# Side-chain swaps in an antibody Fv against a Rickettsiales DUF2007 protein

Target, a DUF2007 domain-containing protein from unclassified Rickettsiales: MKILVKTNELIFLSWVKHQLNQNDINFLVFDEFISSTEGNINAFPVRVLVSENDYEKAKKLITRKESTEN

Starting antibody Fv: VH: EVQLVESGGGLVQPGGSLRLSCAASGYTFGDYFMHWVRQAPGKGLEWVGMILPYNGLTRFNPNFKDRFTISADTSKNTAYLQMNSLRAEDTAVYYCATGGGPPFYLDYWGQGTLVTVSS VL: DIQMTQSPSSLSASVGDRVTITCKSSQSLYYSNTGKNALAWYQQKPGKAPKLLIYWASSLESGVPSRFSGSGSGTDFTLTISSLQPEDFATYYCQQGLTLPLTFGQGTKVEIK

The predicted pose of the binder on its target:
């Protein structure tokens, strides 16, 4: 399992999960409960993990590719 | 081809309300953020807020102090900007724009709709 | 909030000139998930919506002429037009995409003389 993203912004996390689900990529989410709790004093960001086999596909889904040069 | 078409702009008096629409086509509406950006005459660009249409989550520029809300209807591929308690300084062209994230870039823009707040 | 400051506010140049526009952010735009900077450039012609030119500080959007280039990192960024053309008369905006609220520079108006 490789870390795909780290974030504490829940709208970003929601978008990442949606992209992975729409493309049938399995993922795990760590520390979501701690980070989402009101008054949370834990500084650990939420982490989304995917398998090593899925990592490059997942990264392409959520990362804007550089344009083709003309 | 991605197309975004704003509508609903017009003349409104101070204190009034107006709802803008952004009709989207050419992509999966629920899968990408929809942003509202405004530009006062002769001025720069100001981000108003955004929505993730598939689940309705929103984020706003705090400058609007809950006067504006954003919603979306995925069955109509349309986002809305509800503007309340309008002031003269809200006079602007309002654009919708779409993009993925993070980070947030605004890949496709509509042509804008003019809102004029004047007595 | 991250403040974006562009310089100059306006410029006049002749066709064929090299034009340079700078953008400074109040905080680093480095995005650790990708190792790239979250900075975009837009072109806006009078009466038209903005158009994305550059993302990731230096990546050229599809269909944008190769005379446009972006550079910089951290807090200091530059848009360059290597040989100004008549159709490049426009206002240019930088935008940070790292944190909400999204913020733009105040714009740079380029006039062809």

The site centered on a target helix bearing Ile11, Phe12, Ser14, Trp15 and His18, with Glu9 just before it. The heavy chain covered this largely nonpolar face. Both antibody chains met a second, charged patch around target Arg64 and Lys65, and the light chain also reached a strand at target Val5 and Lys6.

Every structure and outcome here was computed, and none was measured in a laboratory. Residues are numbered sequentially along each chain. Each mutant was compared with the baseline, the best design up to that point.

## Heavy-chain Asp31Leu + Gly101Ala

In the model, heavy-chain Asp31Leu + Gly101Ala seemed to diminish affinity sharply. No reliable pose emerged. Asp31, in CDR-H1, had hydrogen-bonded to target His18 and, through its backbone, to target Trp15 and Gln19. Leucine cannot make side-chain hydrogen bonds, and alanine may have constrained CDR-H3 where Gly101 grazed target Trp15.

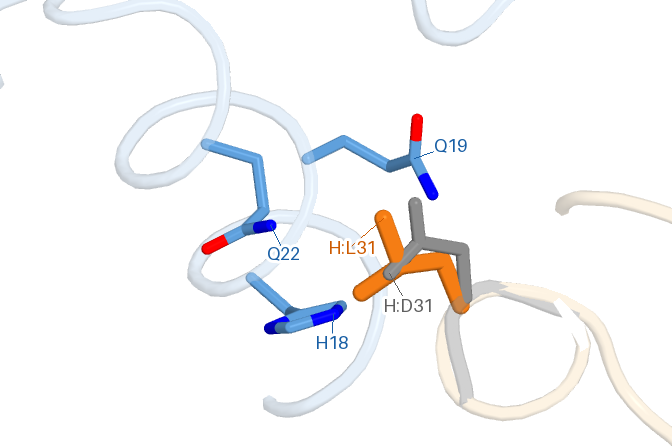
Heavy-chain Asp31Leu laid onto the baseline pose near target His18, Gln19 and Gln22, with the old side chain gray, the new one orange and target residues blue. Only one of the repeated predictions is pictured each time, with dashes for its possible hydrogen bonds; the text goes by what most predictions agree on, which may be fewer bonds.

## Heavy-chain Asp31Tyr + Gly101Asp

The heavy-chain Asp31Tyr + Gly101Asp variant was predicted to bind the target far worse. Its placement was again uncertain. Tyrosine put a bulky ring where a compact carboxylate had met target His18, while aspartate brought charge close to target Trp15. Either swap could have been responsible.

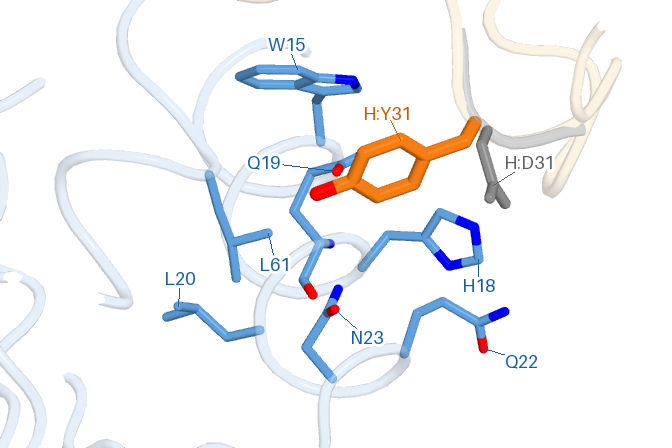
Heavy-chain Asp31Tyr laid onto the baseline pose near target Trp15, His18, Gln19 and Gln22.

## Heavy-chain Tyr54His + light-chain Leu60Asn

With heavy-chain Tyr54His + light-chain Leu60Asn introduced, predicted affinity held steady. In CDR-H2, histidine still lay against target His18 but gave up the tyrosine's hydrogen bonds to target Ser14. In CDR-L2, a backbone hydrogen bond from position 60 to target Ser67 disappeared. These bonds apparently contributed little, and the baseline stayed.

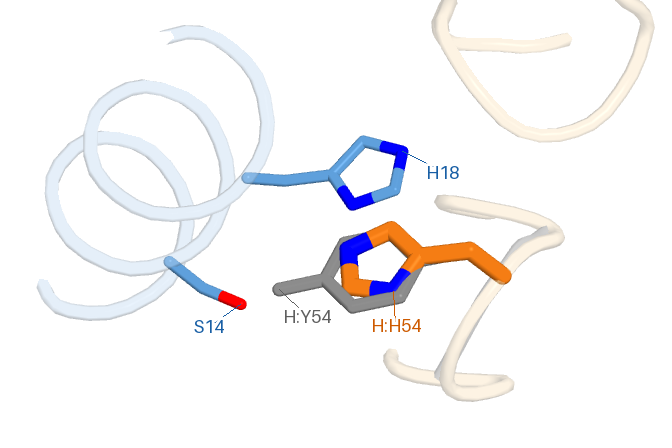
Heavy-chain Tyr54His beside target Ser14 and His18.

## Heavy-chain Asn55Glu + Leu57Ile

Heavy-chain Asn55Glu + Leu57Ile appeared, when modeled, to impair binding. The complex could not be placed with confidence. Within CDR-H2, Asn55 had hydrogen-bonded to target Ser14 and Leu57 had rested on target Ile11. Glutamate's extra length or isoleucine's branching near the backbone may have spoiled that fit.

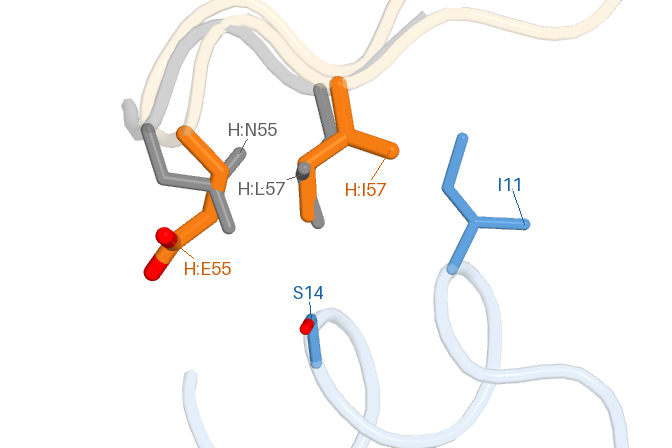
Heavy-chain Asn55Glu + Leu57Ile near target Ile11 and Ser14.

## Heavy-chain Leu52Phe + Pro103Gly

The heavy-chain Leu52Phe + Pro103Gly variant was predicted to bind more avidly than the baseline. Leucine in CDR-H2 had touched target Ser14 and Trp15, and phenylalanine extended this footprint to Ile11 and His18. Heavy-chain Leu57 picked up target Leu10, and heavy-chain Arg59 and light-chain Leu100 settled against target Glu9, although heavy-chain Tyr54 lost its bonds to target Ser14.

Fuller coverage of the helix was a plausible cause. Position 103 made no lasting contact before or after, but it could have acted through the shape of CDR-H3. Both swaps entered the baseline.

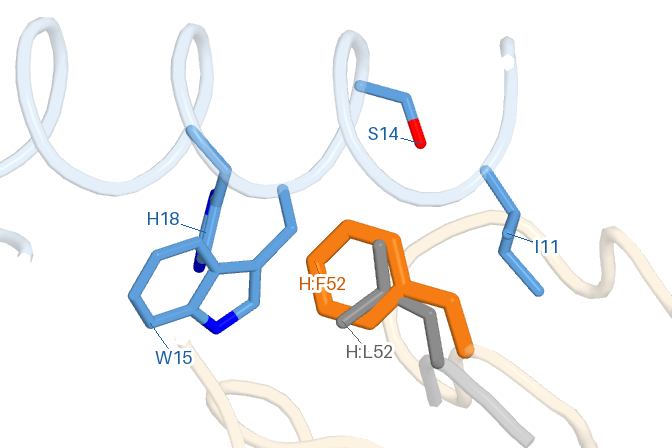
Heavy-chain Leu52Phe among target Ile11, Ser14, Trp15 and His18.

## Heavy-chain Tyr54Asn + Arg59Val

Heavy-chain Tyr54Asn + Arg59Val seemed to lower computed affinity greatly. No dependable pose was found. Arg59, in CDR-H2, had formed a salt bridge with target Glu9 and lain against Glu9 and Ile11, a dual role that short, uncharged valine could hardly fill. Asparagine also removed the ring facing target His18, so the loss may have been shared.

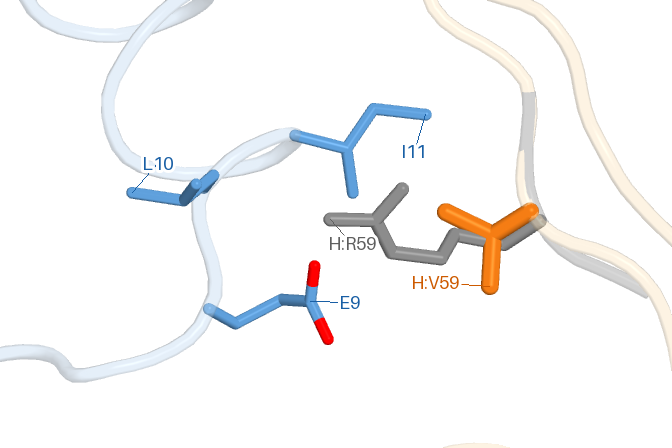
Heavy-chain Arg59Val laid onto the baseline pose near target Glu9, Leu10 and Ile11.

## Heavy-chain Asn55Asp + Pro102Gly

The heavy-chain Asn55Asp + Pro102Gly variant was expected to bind the target better. Aspartate kept the hydrogen bond to target Ser14, pairing asparagine's reach with a charged acceptor, whereas the earlier glutamate had been longer. Proline had packed against target Phe12 and Thr63, but glycine only brushed Phe12, Trp15 and Ile62. Heavy-chain Leu57 also let go of target Leu10.

The contacts did not explain the gain, though a stronger hydrogen bond or a more pliable CDR-H3 might have contributed. Both swaps were carried forward.

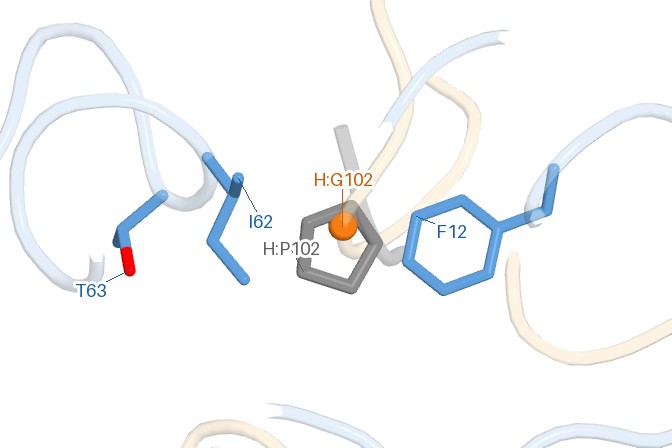
Heavy-chain Pro102Gly near target Phe12, Ile62 and Thr63.

## Heavy-chain Gly30Thr + light-chain Tyr55Asp

With heavy-chain Gly30Thr + light-chain Tyr55Asp introduced, predicted affinity rose. Gly30, in CDR-H1, had scarcely reached target His18, whereas threonine bonded to it through the backbone; heavy-chain Asp31 meanwhile stopped packing against it. In the light-chain framework, tyrosine had leaned on target Lys65 and hydrogen-bonded to its backbone. Aspartate instead formed salt bridges with target Arg64 and Lys65, complementing their positive charges. Either change could have helped, and both joined the baseline.

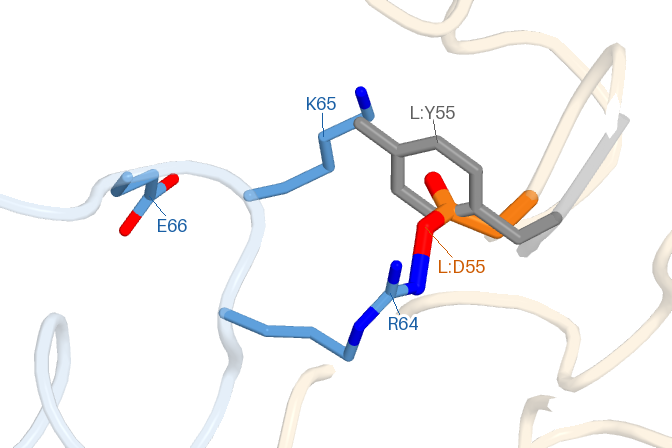
Light-chain Tyr55Asp beside target Arg64, Lys65 and Glu66.

## Heavy-chain Leu57Phe + Tyr105His

Modeling heavy-chain Leu57Phe + Tyr105His suggested severely impaired binding. The pose was left in doubt. Leu57 had packed against target Ile11, and Tyr105, in CDR-H3, against target Arg64. Histidine offers arginine a smaller, more polar ring. Alternatively, position 57 may have needed leucine's shape, which would also fit the earlier isoleucine mutant.

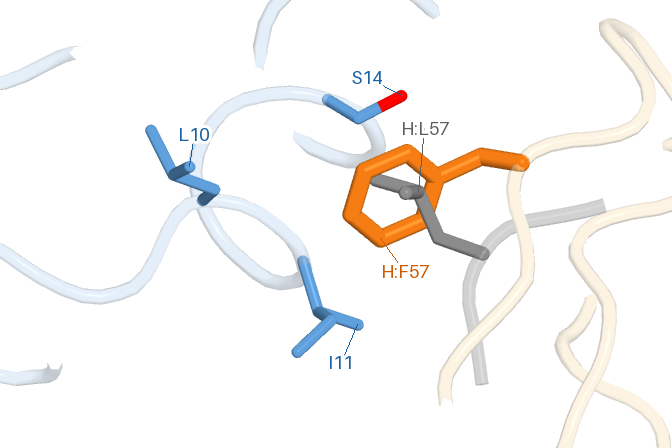
Heavy-chain Leu57Phe near target Leu10, Ile11 and Ser14.

## Light-chain Trp56Tyr + Leu100Asp

The light-chain Trp56Tyr + Leu100Asp variant was predicted to bind far less avidly than the baseline. It yielded no trustworthy pose. Trp56, in CDR-L2, had hydrogen-bonded to the backbone of target Thr63, a geometry tyrosine might not reproduce. Leu100, in CDR-L3, had lain against target Glu9, where aspartate risked repulsion between like charges.

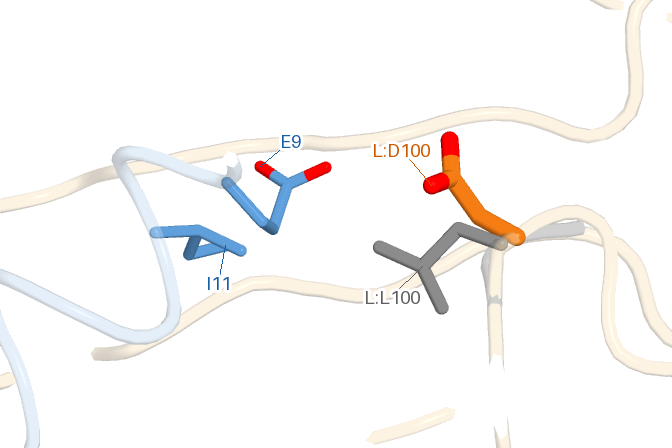
Light-chain Leu100Asp laid onto the baseline pose near target Glu9 and Ile11.

## Heavy-chain Gly101Ile + light-chain Leu100Phe

Heavy-chain Gly101Ile + light-chain Leu100Phe seemed to diminish modeled affinity greatly. Glycine had only skimmed the target, while isoleucine pressed against its Trp15, Thr63 and Arg64. Phenylalanine kept the contact with target Glu9 and added Ile11. The extra packing did not account for the decline. All three replacements of Gly101 had accompanied large predicted losses, suggesting a need for its small size or backbone freedom, though none was tested alone.

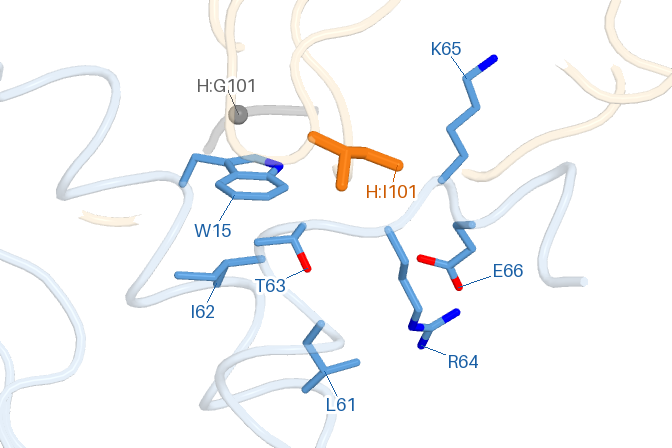
Heavy-chain Gly101Ile near target Trp15, Thr63 and Arg64.

## Heavy-chain Thr30Ser + Phe33Gly

The heavy-chain Thr30Ser + Phe33Gly variant was computed to bind the target much worse. No convincing pose remained. Thr30 had bonded to target His18 through its backbone, which serine could in principle still do. Phe33, in CDR-H1, had covered target Ile11 and Trp15, so removing its ring from this hydrophobic patch was the likelier cause.

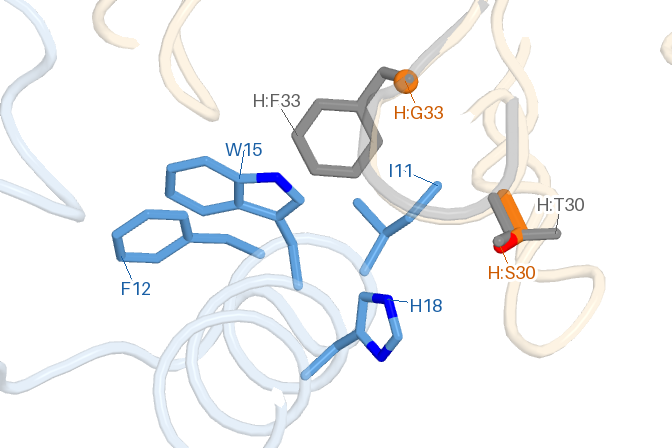
Heavy-chain Thr30Ser + Phe33Gly laid onto the baseline pose near target Ile11, Phe12, Trp15 and His18.

## Heavy-chain Asp107Tyr + light-chain Ser59Tyr

With heavy-chain Asp107Tyr + light-chain Ser59Tyr introduced, predicted affinity was essentially unchanged. In CDR-H3, a salt bridge to target Arg64 gave way to a glancing contact. Position 59, in CDR-L2, had no persistent target contact with either side chain. The bridge appeared dispensable, perhaps because light-chain Asp55 could also pair with that arginine. Neither swap was kept.

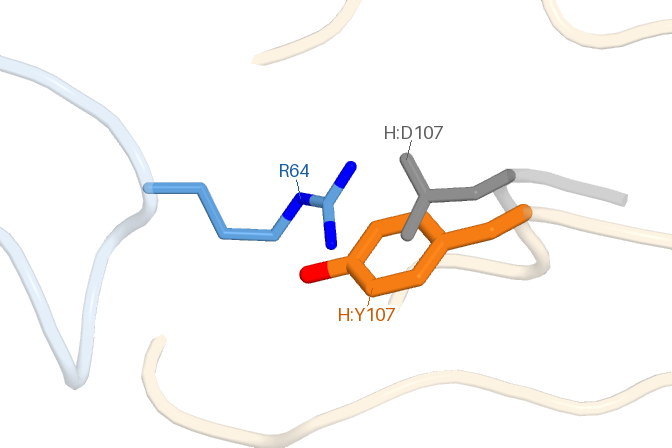
Heavy-chain Asp107Tyr beside target Arg64.

## Heavy-chain Phe52Trp + light-chain Asn33Tyr

The modeled pair heavy-chain Phe52Trp + light-chain Asn33Tyr appeared to weaken binding drastically. Tryptophan retained the contacts with target Ile11, Ser14, Trp15 and His18 and added a hydrogen bond to Ser14. Heavy-chain Asp107 and light-chain Trp56 also gained packing, against target Arg64 and Thr63 respectively.

In CDR-L1, however, tyrosine lay on target Val5 and Lys6 without the asparagine's hydrogen bonds to the target's Lys6 backbone and Lys59. Losing those anchors, or crowding the helix with a larger ring, may have outweighed the gains.

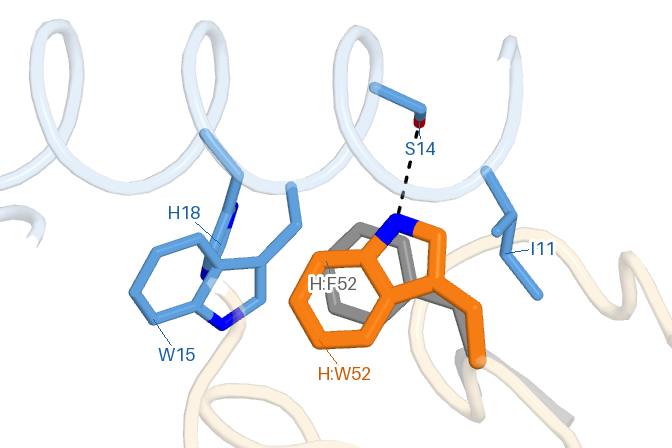
Heavy-chain Phe52Trp among target Ile11, Ser14, Trp15 and His18.

## Heavy-chain Tyr54Phe + light-chain Leu60Ile

The heavy-chain Tyr54Phe + light-chain Leu60Ile variant was expected to bind about as well as the baseline. Phenylalanine preserved the packing against target His18, and position 60 had no stable target contact before or after. As with histidine earlier, a ring without the hydroxyl seemed sufficient at position 54. The baseline stood.

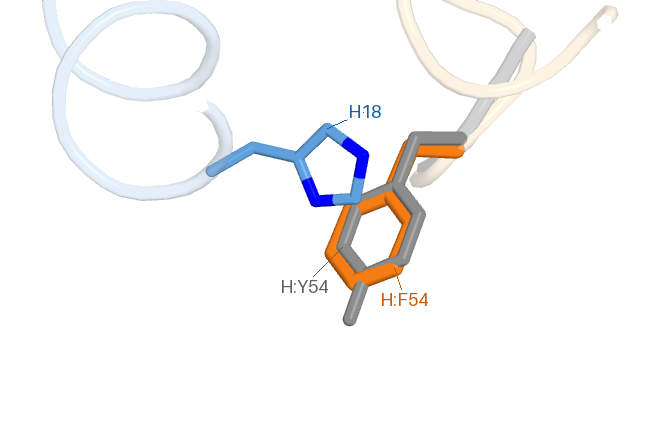
Heavy-chain Tyr54Phe beside target His18.

## Light-chain Tyr31Asp + Asp55Ala

Light-chain Tyr31Asp + Asp55Ala seemed to leave predicted affinity intact. Position 31, in CDR-L1, lost a faint contact with target Phe12. Alanine gave up the salt bridges to target Arg64 and Lys65, while light-chain Trp56 gained packing against target Thr63. Unless those changes compensated, the bridges mattered little, and the earlier gain may have come from heavy-chain Thr30 or from removing light-chain Tyr55. Neither swap was adopted.

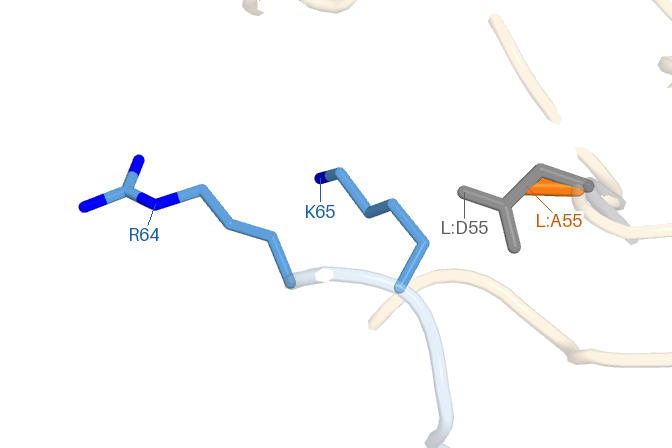
Light-chain Asp55Ala beside target Arg64 and Lys65.

## The resulting Fv

The best design combined heavy-chain Gly30Thr + Leu52Phe + Asn55Asp + Pro102Gly + Pro103Gly with light-chain Tyr55Asp. It was predicted to bind far better than the starting Fv, with a confidently modeled interface.

Final sequence: VH: EVQLVESGGGLVQPGGSLRLSCAASGYTFTDYFMHWVRQAPGKGLEWVGMIFPYDGLTRFNPNFKDRFTISADTSKNTAYLQMNSLRAEDTAVYYCATGGGGGFYLDYWGQGTLVTVSS VL: DIQMTQSPSSLSASVGDRVTITCKSSQSLYYSNTGKNALAWYQQKPGKAPKLLIDWASSLESGVPSRFSGSGSGTDFTLTISSLQPEDFATYYCQQGLTLPLTFGQGTKVEIK

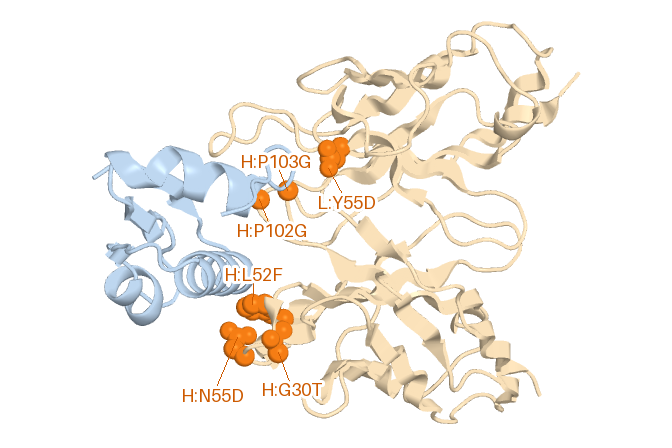
The final complex, with the target pale blue, the binder pale orange and side chains that differ from the start as orange spheres.

## What the target wanted from a binder

Since every swap came in a pair, preferences at single positions remained inferences. The predictions favored close nonpolar coverage of the target helix around Ile11 and Trp15, supplied by heavy-chain Phe33, Met50, Phe52 and Leu57, with heavy-chain Phe104 against target Phe12. Target His18 suited a ring at heavy-chain position 54 and hydrogen bonds from heavy-chain Thr30 and Asp31. Target Ser14 suited a short acceptor at heavy-chain position 55, and target Glu9 the long, positive heavy-chain Arg59.

At the edges, the favored designs kept light-chain Asn33 and Trp56 bonded to the target backbone, light-chain Leu100 against target Glu9, and heavy-chain Tyr105 against target Arg64. Salt bridges to the target's basic patch from either heavy-chain Asp107 or light-chain Asp55 appeared expendable.

The predictions favored a glycine-rich CDR-H3 and argued against any side chain at heavy-chain position 101, an acid beside target Glu9, or stripping the ring from heavy-chain position 33. They also cautioned against extra bulk at heavy-chain positions 31 and 57, or a ring larger than phenylalanine at heavy-chain position 52, since added contacts did not reliably improve predicted binding.